Fitting a nanobody to a cupin barrel

A proline in a surface loop of the target sits among framework and CDR side chains of the starting nanobody. The target is a Cupin 2 conserved barrel domain-containing protein from the Parcubacteria group. None of these binders has been made or tested; structures and outcomes alike are computed.

Target sequence: MKVSACVGTTVSRLAPVEGLQCLRVEVAPHGEIPLHRHDCAATMIVIAGTARKLLASGRPGRMVRAGEVVVKQPRELHGFVDIGPEGFKFISLSSGEGIVKGESTWDIEFA

Starting nanobody: EVQLVESGGGVVQPGGSLRLSCVASRIDISNSLMAWYRQTPGNQRDWLATISTSGYIYYADSVKGRFTVSRDNAKNTVYLQMNSLRPEDTALYYCRDQVNNYWGQGTLVTVSS

The predicted pose of the binder on its target:
């Protein structure tokens, strides 16, 4: 599914594991995921490419790359900008009701 | 040589306004994450604001509501509009191309009380 507020971003549901929602997220090279938060805790496993993580304030933080794991606490503000030339792809594992609710709702709150 | 050149700094009274410009040469900043920073003597540069390629803008709490960033890609320029200036805003102001890691040389803003 496309997320209109997240330029160049597509989200696919994967088979759930032990009650965790599993998403594949792909961000195109000129895309971004703006500063946002969601109610559930989530773990990101980066599988390809690079992006710059925004700190909770919106300040640009460090580059994140394939092989890295990023853990997000419930309602922690985060985002990804400065997407590398090969894009940015990750798996998201989230607790509770997850991030995607219903058919086309990526239930995130933008800052 | 790649250059970022800030301009528009000067002396202003508290409560006043200034508009800073950052013009890039020999690099296209239209697809770059651009930021504004400031620095006082003896201190590290403080992040103020960032504008993304998609036009999202993030501000440090110290300037939110008073400072506004904008971008004019046709002029290869980023702006910082500073309103309601305070003596603590006195600093050397830099723009930064975060993607390519270029800094300007800075423009001085003095808010005298």
């Amino acid at each position: 599914m496309k997320v209109s507020a997240c330029v160049g971003t597509t989200v696919s549901r994967l088979a759930p594991v032990e009650g965790l929602q599993c998403l594949r997220v792909e961000v195109a090279p000129h895309g971004e995921i703006p500063l946002h938060r969601h109610d559930c805790a989530a773990t990101m496993i980066v599988i390809a490419g690079t992006a710059r993580k925004l700190l909770a304030s919106g300040r640009p933080g460090r580059m994140v790359r394939a092989g890295e794991v990023v853990v997000k606490q419930p309602r922690e503000l985060h985002g990804f900008v400065d997407i590398g030339p090969e894009g940015f792809k990750f798996i998201s594992l989230s607790s509770g009701e997850g991030i995607v609710k219903g058919e086309s709702t990526w239930d995130i709150e933008f800052a | 040589e790649v250059q970022l050149v800030e301009s528009g700094g000067g002396v202003v009274q508290p409560g006043g306004s200034l508009r800073l410009s950052c013009v890039a040469s020999r690099i296209d900043i239209s697809n770059s994450l651009m930021a504004w920073y400031r620095q006082t003597p003896g201190n590290q540069r403080d992040w103020l604001a960032t504008i993304s390629t998609s036009g999202y803008i993030y501000y440090a709490d110290s300037v939110k509501g008073r400072f506004t960033v904008s971008r004019d890609n046709a002029k290869n320029t980023v702006y910082l509009q500073m309103n309601s200036l305070r003596p603590e805003d006195t600093a050397l102001y830099y723009c930064r191309d975060q993607v390519n890691n270029y800094w300007g040389q800075g423009t001085l803003v003095t808010v005298s009380s």

Numbering runs sequentially along each chain, with no antibody scheme. Target residues are always called such, and all others belong to the binder. Each variant is built on and compared with the template, the best design so far.

L33 in CDR1 rests against target P60 and V81. Y56 in CDR2 lies on target E32 and P34 and hydrogen-bonds to the backbone of target A5. After L33P+Y56L, how well does this binder bind? Far less well, by prediction, and no reliable pose emerges. Proline may distort the backbone, and leucine lacks tyrosine's ring and hydroxyl, but either mutation could be responsible.

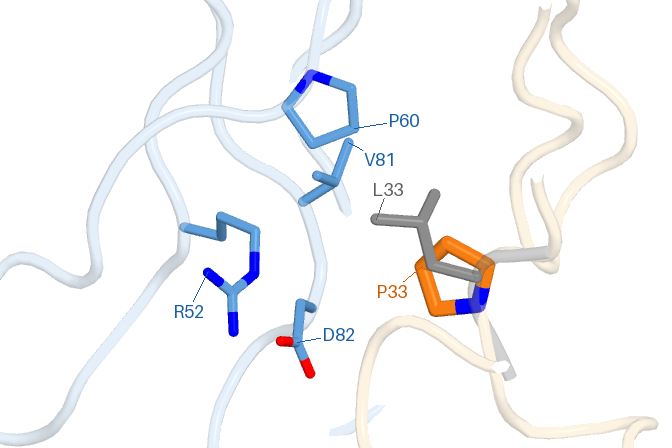
L33P, overlaid on the template's pose near target P60 and V81, with the old side chain gray, the new one orange and target residues blue. Throughout, dashed lines are the polar contacts of just the one model drawn; the text counts only contacts that most of the models share.

Y58 in CDR2 hydrogen-bonds to the backbone of target L35 and nestles against target L35, L54 and G58. May I ask whether Y58Q is bad news for binding? Yes, it is predicted to be very bad news, and the binder can no longer be placed with confidence. Glutamine can form hydrogen bonds, but probably cannot match the ring's reach or cover the leucines.

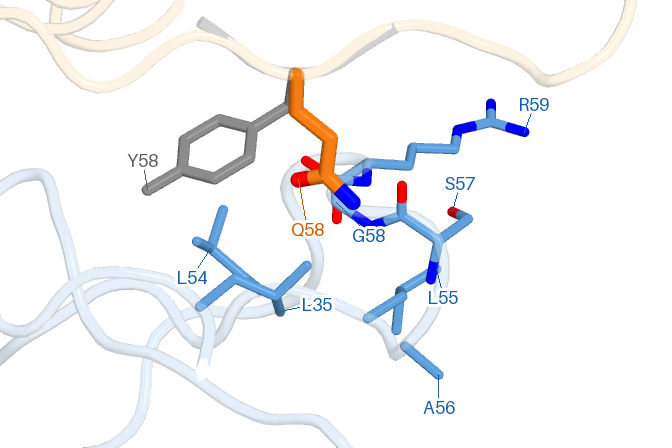
Y58Q, overlaid on the template's pose near target L35, L54 and G58.

Consider L33R+Y56W, which replaces the leucine on target P60 and V81 and the tyrosine on target A5, E32 and P34. Does it raise, lower or preserve binding? It lowers predicted binding sharply, leaving no trustworthy pose. A charge may be unwelcome on the nonpolar patch, or tryptophan may be too bulky; the pair does not separate these explanations.

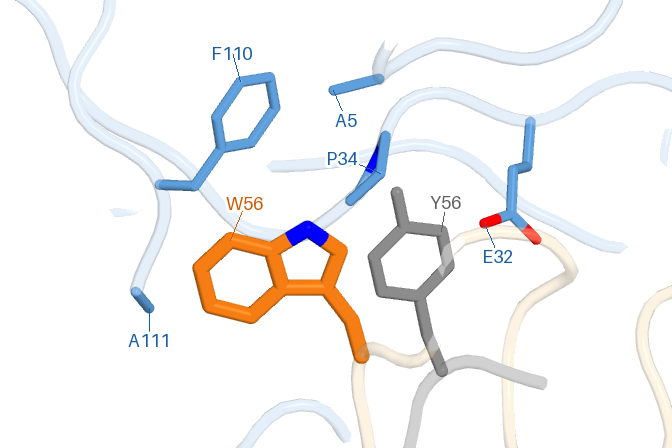
Y56W, with target A5, E32, P34 and F110.

Y58L puts leucine in place of the tyrosine that meets target L35, L54 and G58. Will the target be bound less tightly? Yes, much less tightly in the prediction, with no dependable pose to inspect. Since neither glutamine nor leucine substitutes, this spot seems to need tyrosine's combination of a broad ring and a hydrogen-bonding tip.

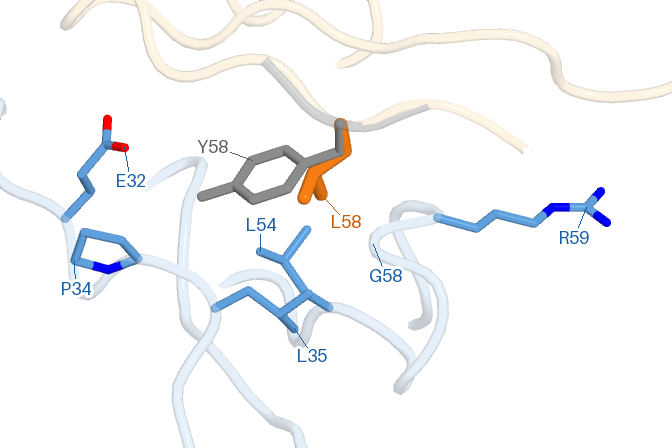
Y58L, overlaid on the template's pose near target L35, L54 and G58.

Q98 in CDR3 leans on target R52 and P60. Is the Q98F variant predicted to be the better binder? Yes, by a wide margin, and it becomes the template. F98 meets the same residues, and its flat ring probably fits better against proline and arginine than a flexible amide does. Elsewhere, T50 gains a hydrogen bond to the backbone of target G58, while V99 loses its packing against target D82.

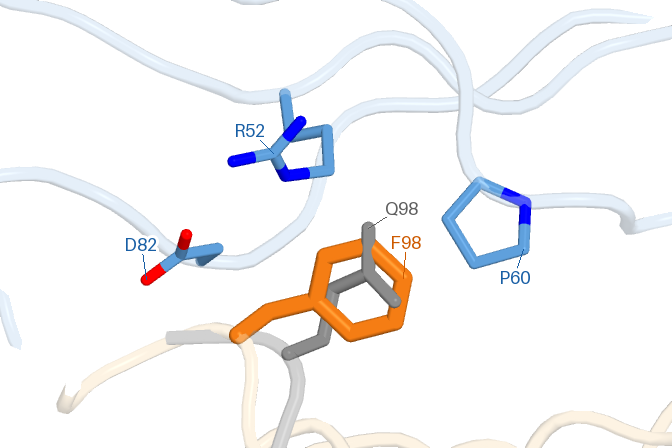
Q98F, with target R52, P60 and D82.

V99 in CDR3 now only grazes target D82. What does V99T do to binding? It leaves predicted binding about unchanged, so the template keeps valine. T99 rests against target D82 and hydrogen-bonds to it, and T53 gains a hydrogen bond to target E32. These bonds may only repay the cost of taking polar groups out of water.

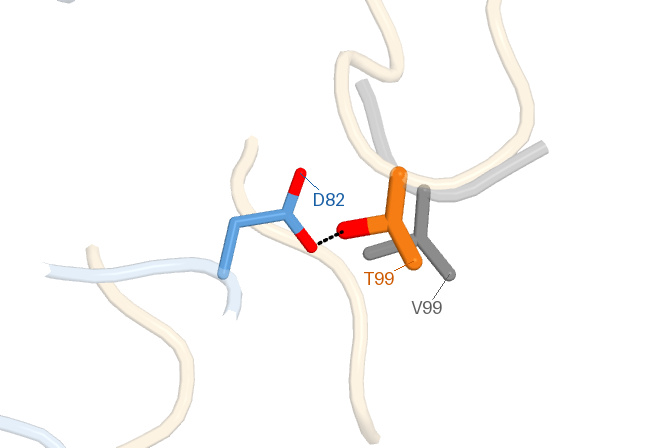
V99T, with target D82.

S52 in CDR2 hydrogen-bonds to target E32, and V99 still skims target D82. After S52T+V99A, how well does this binder bind? Better than before, the prediction says, and both mutations enter the template. T52 keeps the hydrogen bond and adds contact with target V81, while A99 hardly reaches target D82. Threonine's extra methyl is a plausible cause, although it is not tested alone.

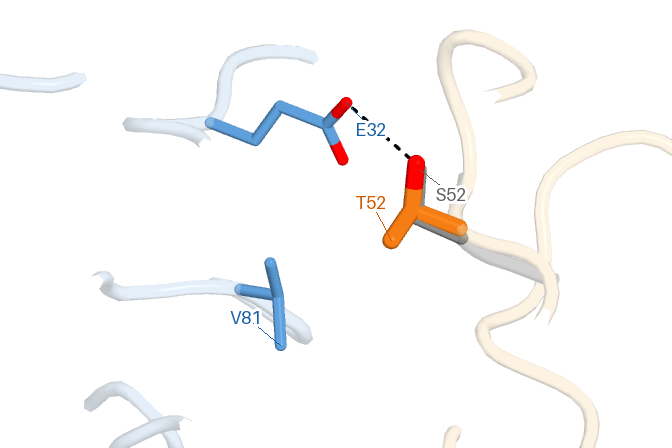
S52T, with target E32 and V81.

In CDR2, T53 and S54 make backbone hydrogen bonds with target E32, and S54 adds a side-chain bond and packing. F98 covers target R52 and P60, and A99 brushes target D82. Is T53P+S54A+F98E+A99T bad news for binding? Yes, predicted binding falls. P53 scarcely meets target E32, and A54 keeps only the backbone bond. E98 touches target P60 and makes a backbone hydrogen bond with target R52, T99 bonds to target D82, and T50 loses its bond to target G58. Losing the ring and several CDR2 bonds may outweigh the gains.

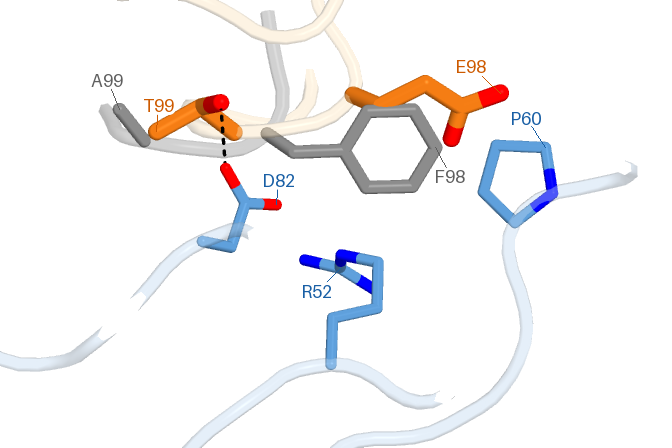
F98E+A99T, with target R52, P60 and D82.

Consider T52D+S54A+F98W+A99S. In the template, T52 and S54 bond to target E32, F98 lies on target R52 and P60, and A99 is at the edge of target D82. Does the set raise, lower or preserve binding? It greatly lowers predicted binding, and no convincing pose is found. Aspartate could repel target E32 and tryptophan could crowd its site, but neither effect is isolated.

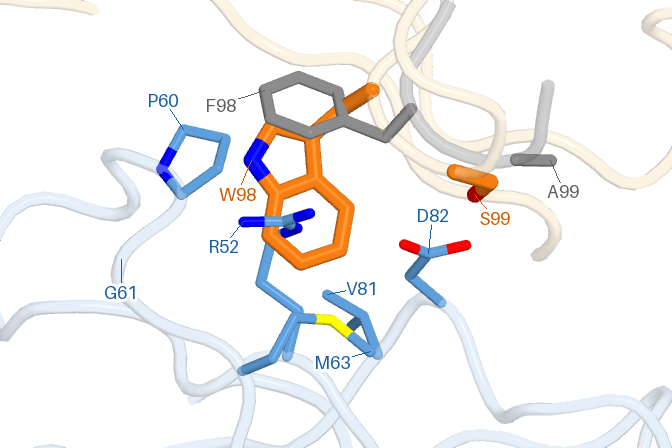
F98W+A99S, overlaid on the template's pose near target R52, P60 and D82.

N31 in CDR1 has no lasting target contact, T53 and S54 bond to target E32, and A99 just reaches target D82. Will the target be bound less tightly after N31S+T53G+S54G+A99T? No, it is predicted to be bound more tightly, and this variant becomes the template. S31 still has no steady partner, G53 grazes target E32, G54 keeps the backbone bond to it, and T99 bonds to target D82. L33 gains packing on target R52, as does Y56 on target E32, and R96 no longer sits near the like charge of target R52. The glycines may let CDR2 settle more comfortably, though the credit belongs to the whole set.

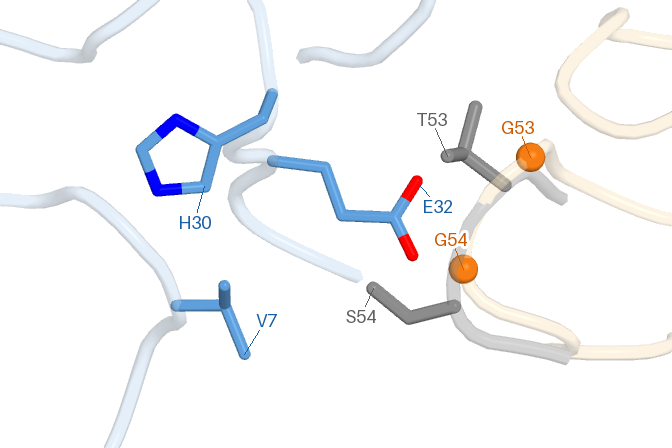
T53G+S54G, with target V7, H30 and E32.

D28T+G53R+G54S+F98E changes a CDR1 residue with no steady contact, the glycines beside target E32, and the ring on target R52 and P60. Is this variant predicted to be the better binder? No, it is predicted to be worse. T28 finds no steady partner, but R53 forms a salt bridge with target D82 and bonds to the backbone of target P29 and I83. S54 bonds to target E32, and E98 again touches target P60 with a backbone bond to target R52. Both variants containing F98E lose despite new polar contacts, which suggests, without proving, that the ring matters more.

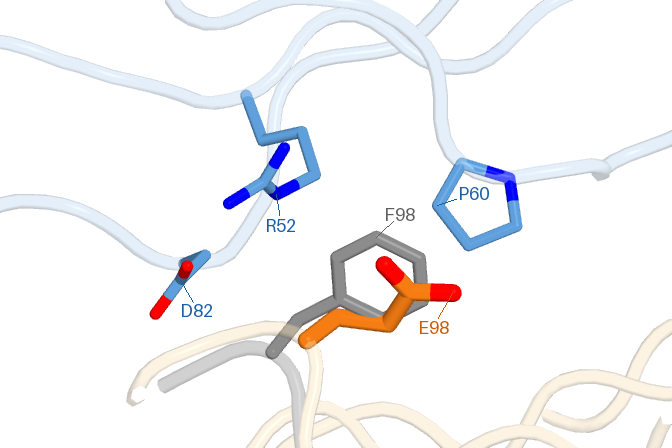
F98E, with target R52, P60 and D82.

T52 meets target E32 and V81, Y56 target E32 and P34, Y58 the patch around target L35, and F98 target R52 and P60. What does T52R+Y56V+Y58H+F98R do to binding? It severely impairs predicted binding, and the pose becomes uncertain. Much aromatic surface disappears at once, and the new R98 would face target R52, so lost packing and repulsion may both contribute.

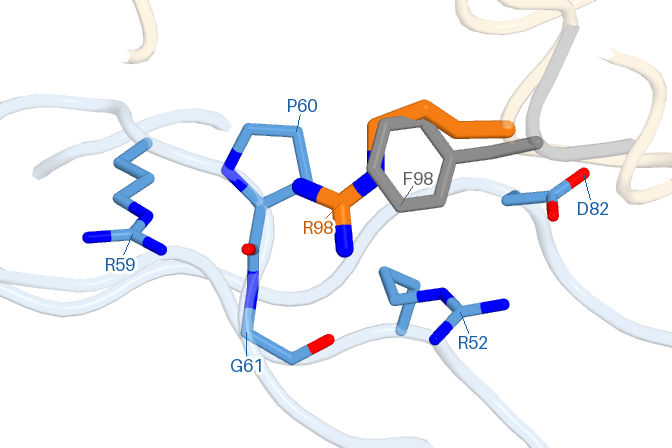
F98R, overlaid on the template's pose near target R52, R59 and P60.

Y59 in CDR2 makes only glancing contact with target S57. After Y59F, how well does this binder bind? About as well as before, by prediction, and the template keeps tyrosine. F59 touches target S57 just as lightly, so the hydroxyl appears to do little at the interface.

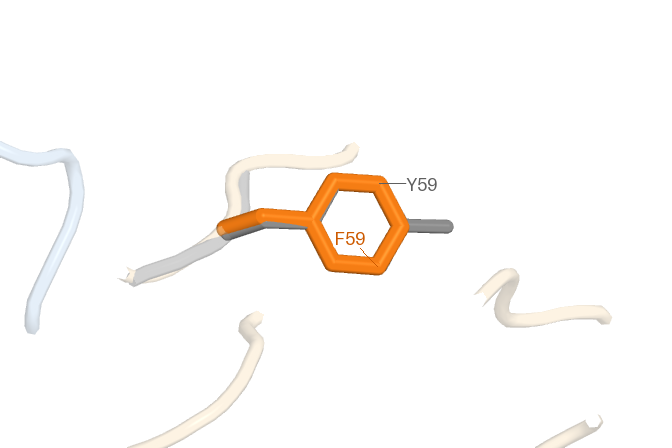
Y59F, with no target residue close enough to be drawn.

G54 makes a backbone hydrogen bond with target E32, and F98 sits on target R52 and P60. Might G54F+F98L be bad news for binding? Yes, modelled binding weakens. F54 spreads over target V7, H30, G31 and E32 but lacks the backbone bond. L98 keeps the ring's partners, while L33 loses its contact with target P60. The lost bond or a poorer fit around the proline could each explain the decline.

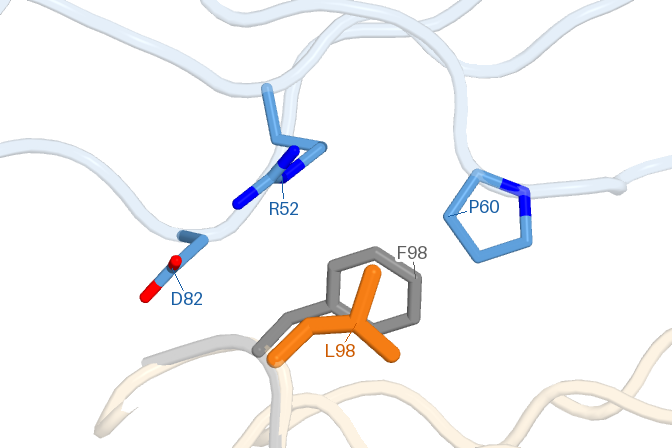
F98L, with target R52, P60 and D82.

Consider F98Q, which returns the residue on target R52 and P60 to its starting identity. Does it raise, lower or preserve binding? It lowers predicted binding. Q98 touches the same residues, so the list of partners cannot explain the difference. This single mutation agrees with the earlier gain from Q98F and points to the quality of the ring's fit.

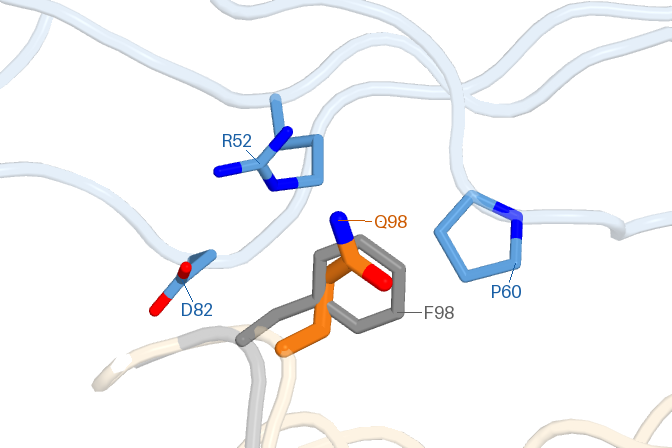
F98Q, with target R52, P60 and D82.

T52Y+Y56W+Y58S+F98Y alters the threonine on target E32 and V81, the tyrosines by target P34 and L35, and the ring on target R52 and P60. Will the target be bound less tightly? Yes, far less tightly, as computed. Y52 contacts target E32, P34, L54 and V81 and takes over the bond to the backbone of target L35. W56 bonds to target E32 and lies against target P34 and F110, Y98 keeps the same partners, and S58 touches only target G58. These contacts do not readily explain so large a loss, though every variant that replaces Y58 fares very poorly.

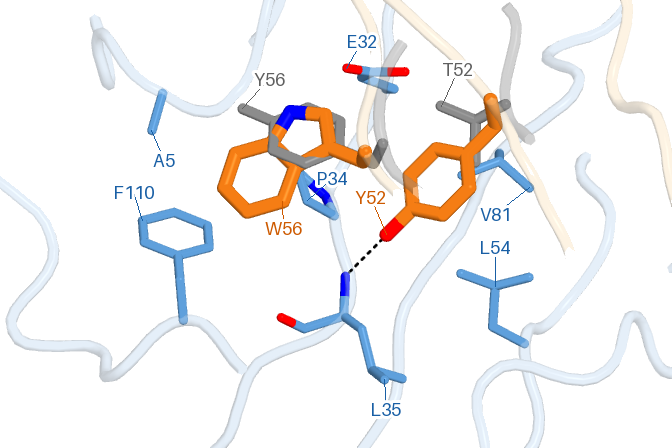
T52Y+Y56W, with target E32, P34, L35, V81 and F110.

The best design overall carries N31S+S52T+T53G+S54G+Q98F+V99T. It is predicted to bind far better than the starting nanobody, and its interface is modelled with confidence.

Final sequence: EVQLVESGGGVVQPGGSLRLSCVASRIDISSSLMAWYRQTPGNQRDWLATITGGGYIYYADSVKGRFTVSRDNAKNTVYLQMNSLRPEDTALYYCRDFTNNYWGQGTLVTVSS

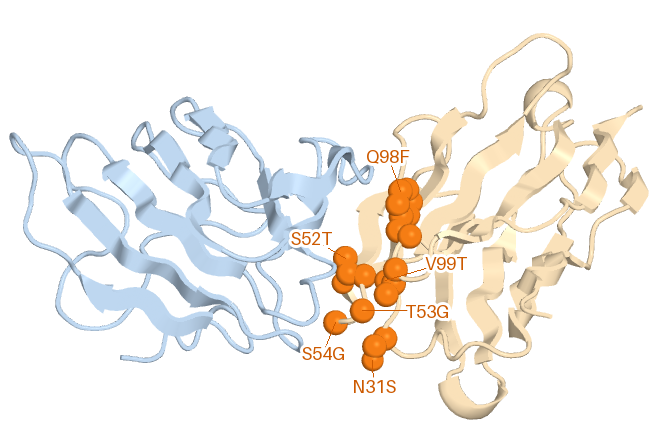
The whole final complex, with the target pale blue, the binder pale orange and the side chains that differ from the start as orange spheres.

The predictions favor a binder anchored by aromatic rings. Position 58 calls for tyrosine, lying against target L35, L54 and G58 and bonding to the backbone of target L35. Position 98 does best with phenylalanine on target R52 and P60, the only improvement traced to a single mutation. L33, framework W47 and T50 complete the surround of target P60, and Y56 covers target E32 and P34, although none of these is varied alone.

Near target E32, the predictions favor small residues: a threonine at 52 that bonds to the glutamate and touches target V81, and glycines at 53 and 54 that retain a backbone hydrogen bond. This evidence comes from combined mutations. Threonine at 99 bonds to target D82 but is about neutral alone, as is phenylalanine at 59.

The predictions argue against replacing Y58 or giving up F98. With less certainty, they also disfavor charged or bulky residues at 52, proline or arginine at 33, and substitutions at 56. On this surface, extra hydrogen bonds or a salt bridge do not rescue predicted binding in any variant that loses an anchoring ring.